Biochemist: The target is an HU family DNA-binding protein from Parasutterella secunda, and the binder is a 78-residue minibinder.

Target: MTETVIKSELIDKLAARFPKKRYIEVSDATNELLEAMLAFLGSGHRIEIRGFGTFNIREVQGKVGRNPRTGASVEVSPSNKVLFKCSKHIMYKLNK

Starting design: SSEEEKRMEEIEKLSNEPLDGMNKKDEELIAKLLIELIDVAGAPAVVNAFSTFVIKGSKSEKAREKAKRVIKILLPDQ

Co-folded model of the target and the binder:
Amino acid sequence: MTETVIKSELIDKLAARFPKKRYIEVSDATNELLEAMLAFLGSGHRIEIRGFGTFNIREVQGKVGRNPRTGASVEVSPSNKVLFKCSKHIMYKLNK
Amino acid sequence: SSEEEKRMEEIEKLSNEPLDGMNKKDEELIAKLLIELIDVAGAPAVVNAFSTFVIKGSKSEKAREKAKRVIKILLPDQ
């Protein structure tokens, strides 16, 4: 429920800002963006998004987890923790 | 200013959550971050910046193609 509400809220915000696009087109694009970000952040690069901030990548020790649908054991390899630090530009807009 | 301070704290809190790209919790965190940034900087700027970020940085051809499709759908002037 909560997961569906948050993605739906994002889609609704984007649809409101792209009113000439059909809702289904906005929904599809939103899912594509989220999937693209997930795949990229797992690759472990430090990237500056000009005007927004910087993703800083830190290596995190691996663990053993479970697939909640099947109960199967899933070994989680060492992974990268992604930390986003907001730029001064965004901080200025938030304090205005 | 406390409203802006609360929004900044929320963005930083979301930014400090670990992401491994393996589950819906990571997707939800990214979605929350985008929601907050859209409220501050506007949807076209956020979509462009984050899609371009993937296009320039991802080693995954599929991820880059997805990001290019987002721009084509939502920002056709580019």

How does the binder sit?

Structural biologist: Its helix 1 lies against target V82, F84, C86 and L94. Helices 2 and 3 cover a hydrophobic surface including target L10, M37, F40 and F52, while helix 4 runs along target A29, E32 and L33. All structures and binding effects here are computed, not measured at the bench.

Biochemist: With that as the baseline, what do A31Q in helix 2 and V70L in helix 4 do?

Structural biologist: Predicted affinity decreases sharply, and no reliable pose emerges. Binder A31 sits just off target I6, L10 and L34, and binder V70 rests on target A29, E32 and L33. Either larger replacement may crowd its site.

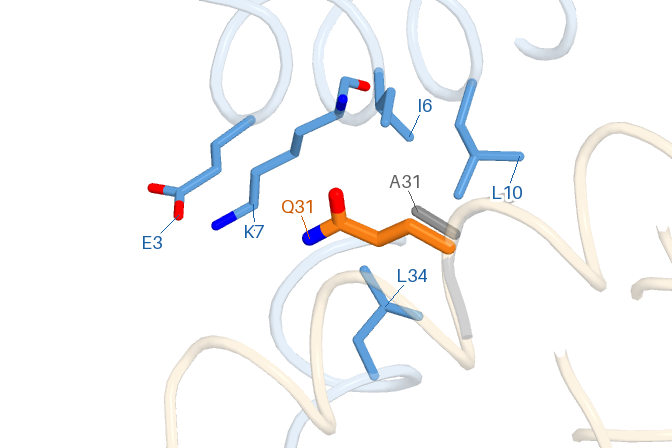
A31Q near target I6, L10 and L34, with the old side chain gray, the new one orange and target residues blue. Here and below, any dashes link polar atoms that lie close in one sampled model; the text goes by what most predictions agree on, which may be fewer bonds.

Biochemist: How about A49R in helix 3 with the loop mutation K59I?

Structural biologist: The modelled interaction gets weaker. The arginine keeps alanine's contact with target F52 but brings positive charge close to target R50, so repulsion is plausible. Isoleucine, like the lysine, touches target H45.

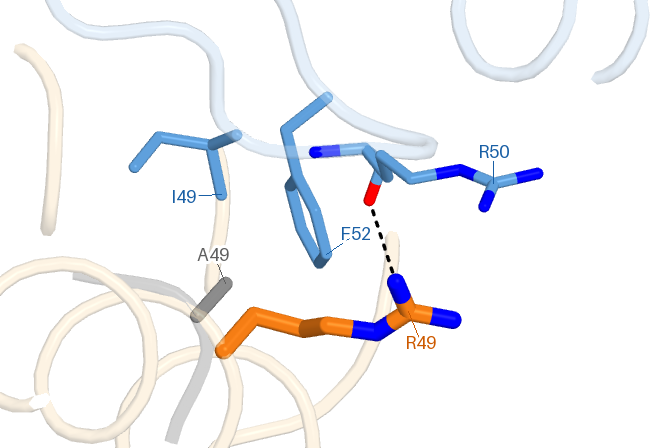
A49R with target I49, R50 and F52.

Biochemist: And E27V in helix 2 plus S58Q in a loop?

Structural biologist: This candidate is predicted to bind far worse, with its placement uncertain. Valine cannot make the salt bridge from binder E27 to target K7, and glutamine may be too bulky where binder S58 meets target F40.

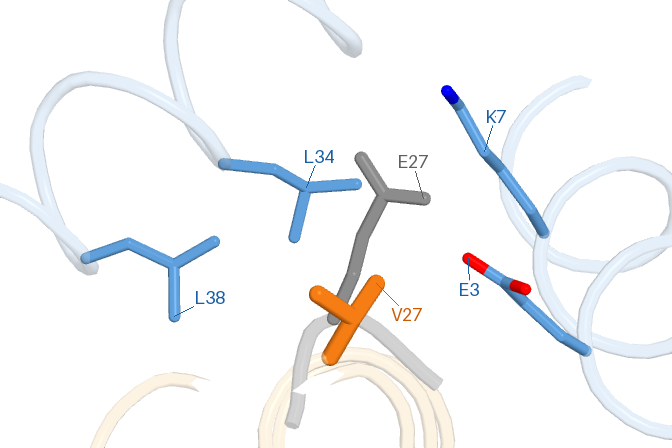
E27V with target E3, K7, L34 and L38.

Biochemist: What about D39E in helix 2 and F50Y in helix 3?

Structural biologist: The modelled interaction gets much weaker, leaving no trustworthy pose. Binder F50 nestles among target M37, I49, F52 and F55, where a hydroxyl could be costly to bury. Lengthening binder D39 might also disturb its salt bridge to target K13.

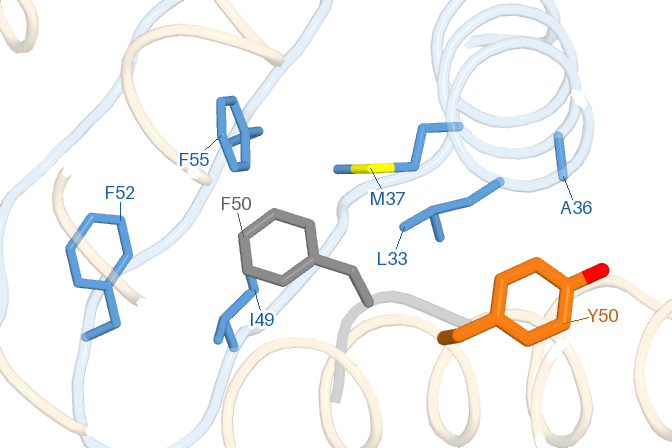
F50Y with target M37, I49, F52 and F55.

Biochemist: Suppose we take E28K in helix 2 and A45T in helix 3.

Structural biologist: Predicted affinity increases, and both mutations enter the baseline. Threonine packs against target F52, which alanine only grazes. Lysine keeps the contact with target I6 and may suit the nearby acidic target E3 better than glutamate does. Binder D39 also gains a salt bridge to target R17. Neither mutation can take sole credit.

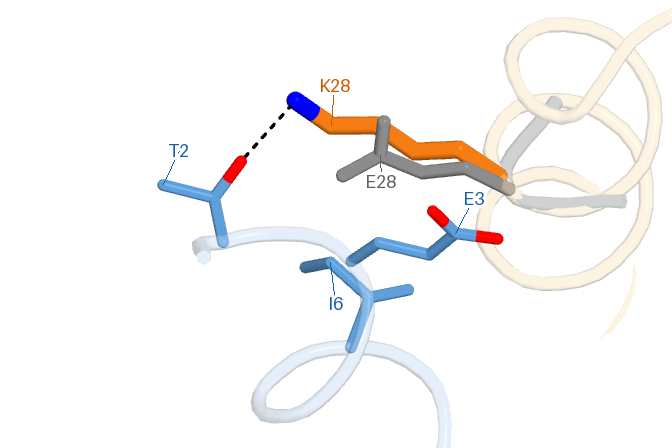
E28K with target T2, E3 and I6.

Biochemist: What follows from F53D in helix 3 and L74F in helix 4?

Structural biologist: A large decrease in predicted affinity. Binder F53 is surrounded by target residues including F40, I47, I49 and F55, and aspartate gives up nearly all that packing. This probably outweighs the contact that binder F74 adds with target L14.

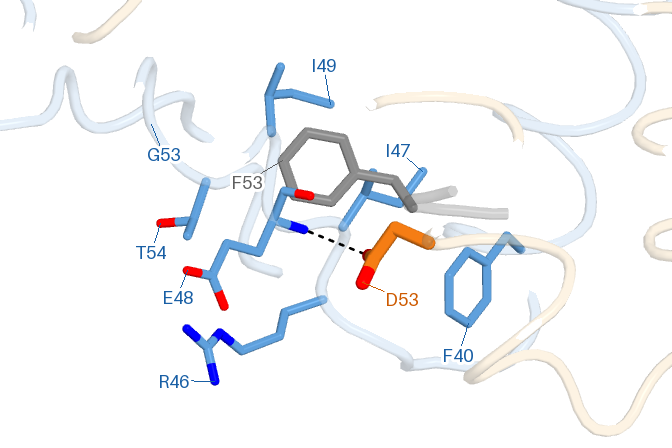
F53D with target F40, I47, E48 and I49.

Biochemist: And L19N in helix 1 with I35V in helix 2?

Structural biologist: The pair is predicted to bind much worse. Binder L19 packs against target L41 and V82 and makes a backbone hydrogen bond with the latter. Asparagine trades all this for a hydrogen bond to the target N80 backbone. Valine retains isoleucine's partners, target E9, L10 and K13, so losing the leucine looks the likelier cause.

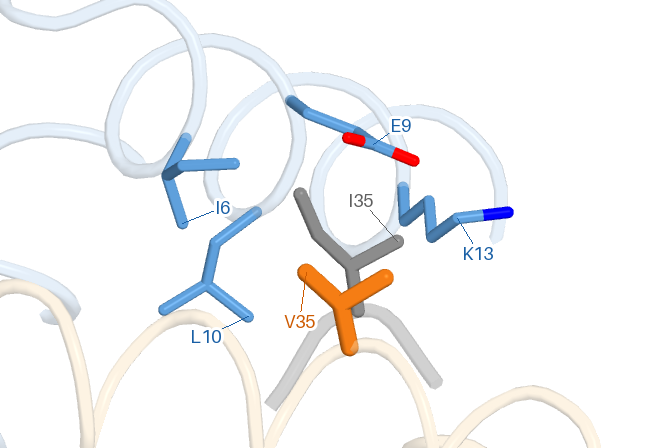
I35V with target E9, L10 and K13.

Biochemist: How does A43E in helix 3 fare alongside S58P?

Structural biologist: Predicted affinity decreases steeply, and the pose is unresolved. Binder A43 fits against target R17 and F18, perhaps too snugly for glutamate, and proline could distort the loop beside target F40. Both candidates altering binder S58 lose a dependable pose, though each carries another mutation.

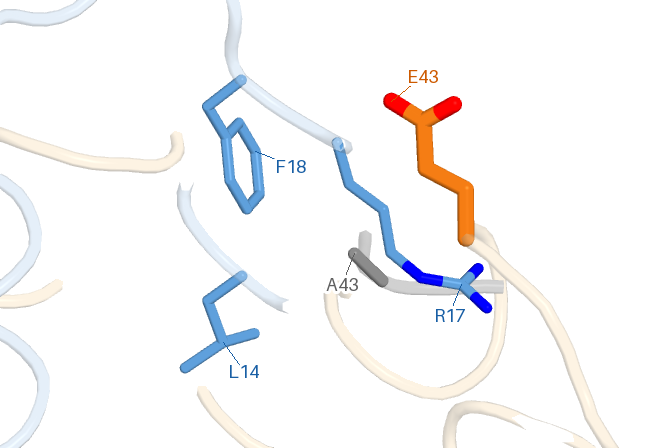
A43E with target L14, R17 and F18.

Biochemist: What about E17Q in helix 1 and I30L in helix 2?

Structural biologist: The modelled interaction gets weaker. Binder position 17 hardly reaches the target either way. Leucine at 30 keeps target L34 and M37 but swaps L41 for L38, and binder D39 loses its bridge to target R17. Side-chain shape may matter here even when hydrophobicity is preserved.

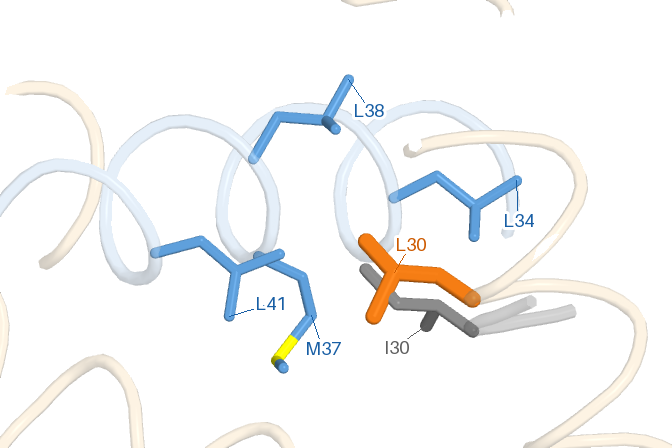
I30L with target L34, M37, L38 and L41.

Biochemist: And P18I in helix 1 with P44D in helix 3?

Structural biologist: This candidate is predicted to bind better and becomes the baseline. Aspartate keeps proline's contact with target F18. Isoleucine leaves target L83 and only brushes M37, while binder R7 gains target M91 and L94 and binder L19 loses its backbone bond to target V82. Helix 1 seems to resettle, perhaps because removing proline frees its backbone, but the mutations' shares cannot be separated.

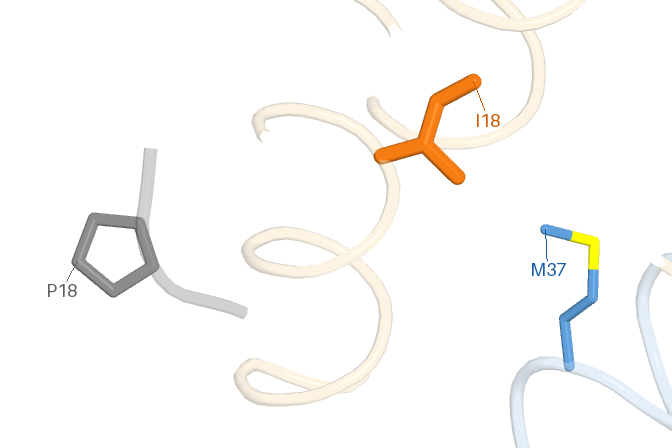
P18I near target M37, with the old binder overlaid on the new pose.

Biochemist: What do E4F in helix 1 and I38V in helix 2 bring?

Structural biologist: Predicted affinity is essentially unchanged, so the baseline stands. Phenylalanine adds target L94 to glutamate's contact with M91, and the smaller valine still reaches target K13 and L14.

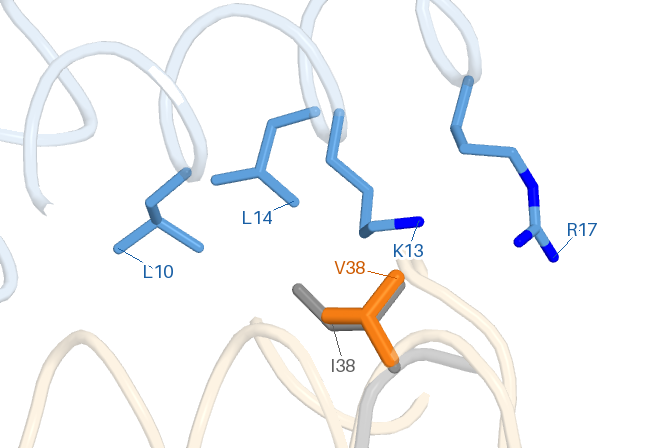
I38V with target L10, K13, L14 and R17.

Biochemist: N48Q and T52A, both in helix 3?

Structural biologist: The modelled interaction holds about steady. Binder position 48 stays peripheral, and alanine at 52 gives up most of threonine's contact with target I49, apparently at little cost.

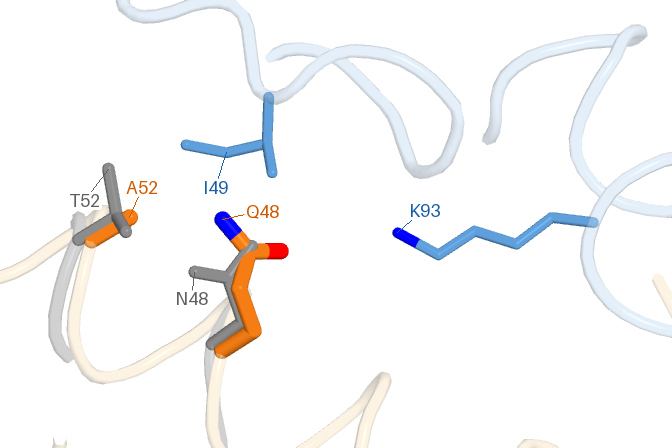
N48Q and T52A with target I49 and K93.

Biochemist: What happens with R7D and S15D in helix 1?

Structural biologist: The design is predicted to bind far worse. Binder R7 lies along target M91 and L94, which the short aspartate hardly reaches, and position 15 loses its hold on target F84. Carboxylates probably suit this nonpolar stretch poorly.

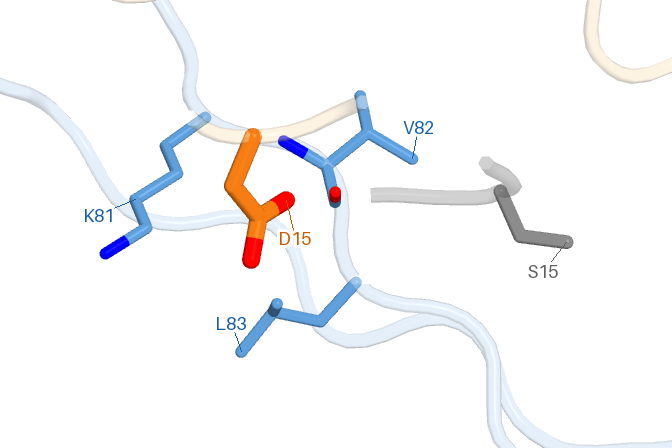
S15D near target K81, V82 and L83, with the old binder overlaid on the new pose.

Biochemist: And A41M with G42K, where helix 2 runs into a loop?

Structural biologist: There is no appreciable change in predicted affinity. Unlike the small originals, methionine packs against target F52, I90 and K93, and lysine makes backbone hydrogen bonds with target K93 and N95. Losses elsewhere, such as binder I11 leaving target F52, may cancel the gains. Neither mutation is kept.

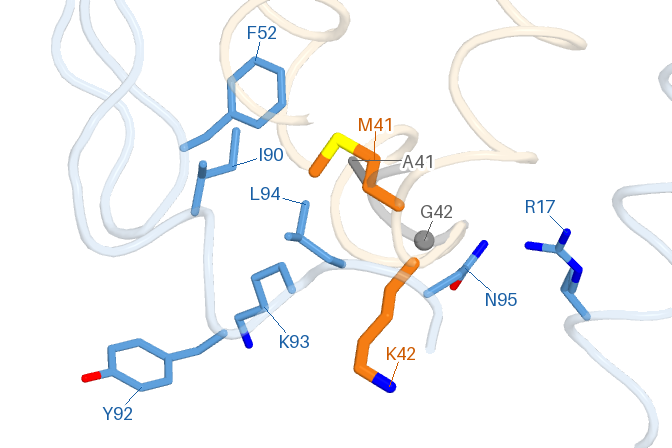
A41M and G42K with target F52, I90, K93 and N95.

Biochemist: How about I11M in helix 1 plus V70K?

Structural biologist: Predicted affinity decreases. Methionine keeps target I90 and picks up L94, but loses F52 and C86. Lysine stays by target E32 yet lets go of L33. Compact branched side chains may fit both sites best, which would also agree with the V70L candidate.

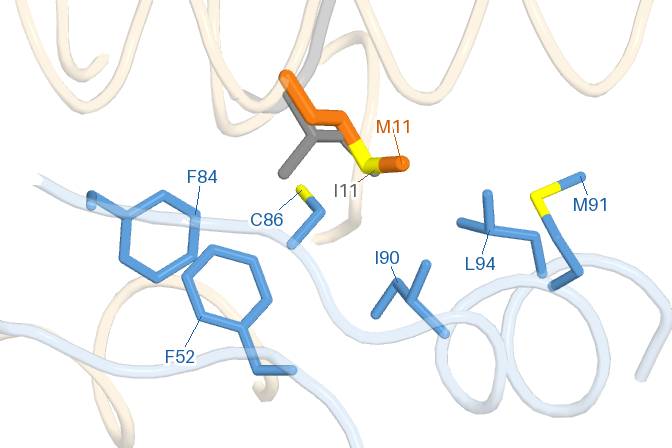
I11M with target F52, C86, I90 and L94.

Biochemist: What of K28Y and T52I?

Structural biologist: They are predicted to bind about as well as the baseline, which stays. Tyrosine spreads over target M1, T2, E3 and I6, replacing lysine's hydrogen bond to the M1 backbone, so positive charge seems unnecessary there. Isoleucine meets target I49 as threonine does.

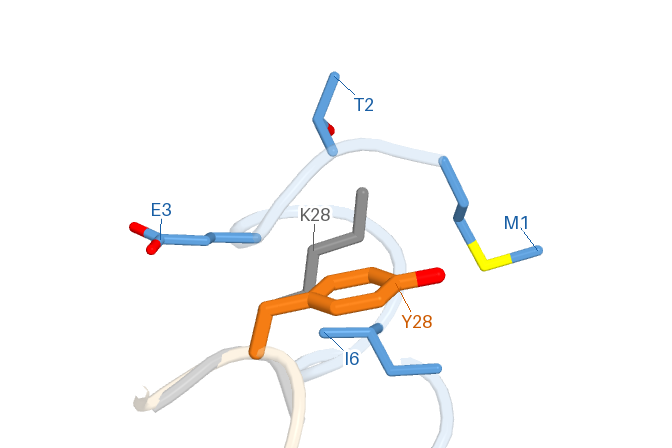
K28Y with target M1, T2, E3 and I6.

Biochemist: And E4G with E12N in helix 1?

Structural biologist: The modelled interaction is about as strong as before, and neither is adopted. Glycine largely abandons target M91. Asparagine loses glutamate's packing against target K85 but preserves the hydrogen bond to the target C86 backbone, which needs no charge.

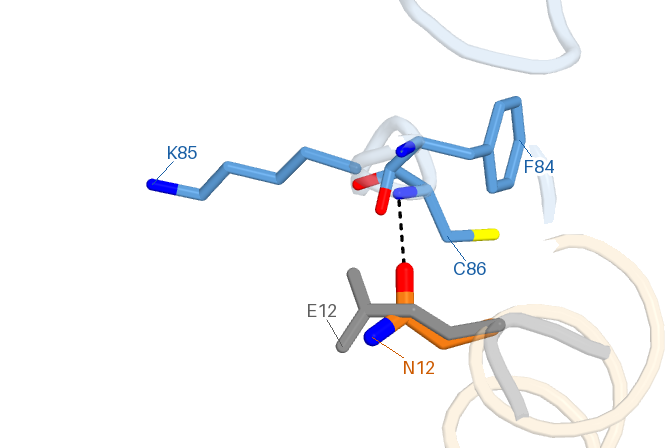
E12N with target F84, K85 and C86.

Biochemist: What about V54I in helix 3 and the loop mutation P76G?

Structural biologist: Predicted affinity stays roughly level, as the baseline carries on. Isoleucine covers the same target A36, M37 and F40 as valine, and binder position 76 only skims target K21 in either form.

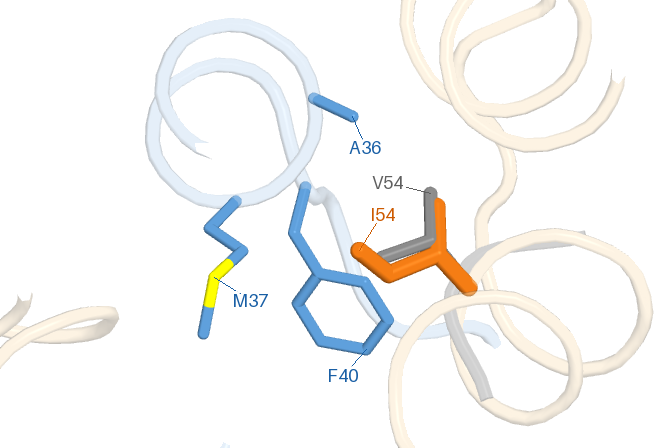
V54I with target A36, M37 and F40.

Biochemist: And M22I in helix 1 with K56M in helix 3?

Structural biologist: Again the predicted affinity hardly moves. Isoleucine preserves the packing against target M37 and F40. Methionine, like lysine, rests on target I47, suggesting that contact relies on the chain's nonpolar length.

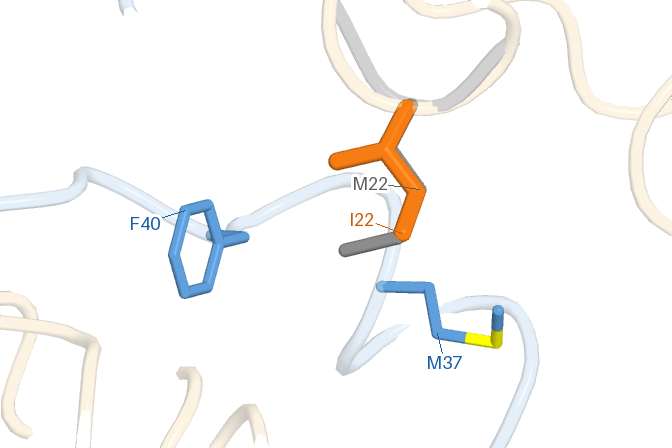
M22I with target M37 and F40.

Biochemist: Which design comes out best?

Structural biologist: The one carrying P18I, E28K, P44D and A45T. It is predicted to bind far better than the start, and its interface is modelled with confidence.

Final design: SSEEEKRMEEIEKLSNEILDGMNKKDEKLIAKLLIELIDVAGADTVVNAFSTFVIKGSKSEKAREKAKRVIKILLPDQ

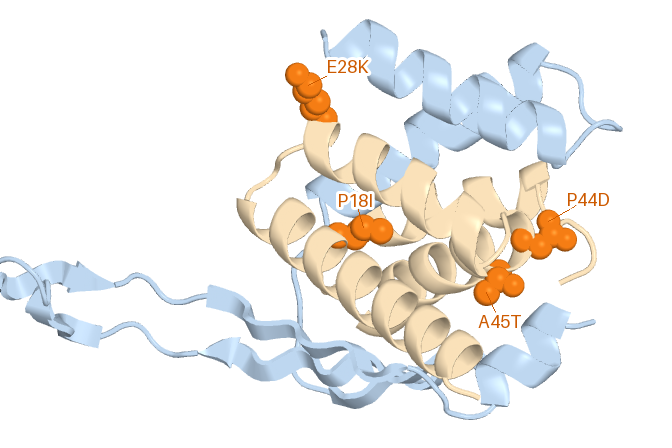
The final complex, with the target pale blue, the binder pale orange and side chains that differ from the start as orange spheres.

Biochemist: So what does this target want from a binder?

Structural biologist: Since the mutations come in pairs, single-position preferences are inferences. The predictions favor a well-fitted hydrophobic core: binder F50 and F53 against target M37, F40 and F55, supported by binder I11, L19, I30 and V70. They favor small residues at binder 31, 43, 49 and 58, a long side chain at 7, and threonine at 45 beside target F52. Around the rim, binder E27 and D39 pair with target K7 and K13, and binder K66 and R69 with target E32. The best design also does without prolines at 18 and 44, while positions 4, 48, 52 and 76 look permissive.

The predictions disfavor polar or charged replacements in the core, aspartates on helix 1's contact face, and positive charge beside target R50. Extra contacts alone do not reliably make the modelled interaction stronger.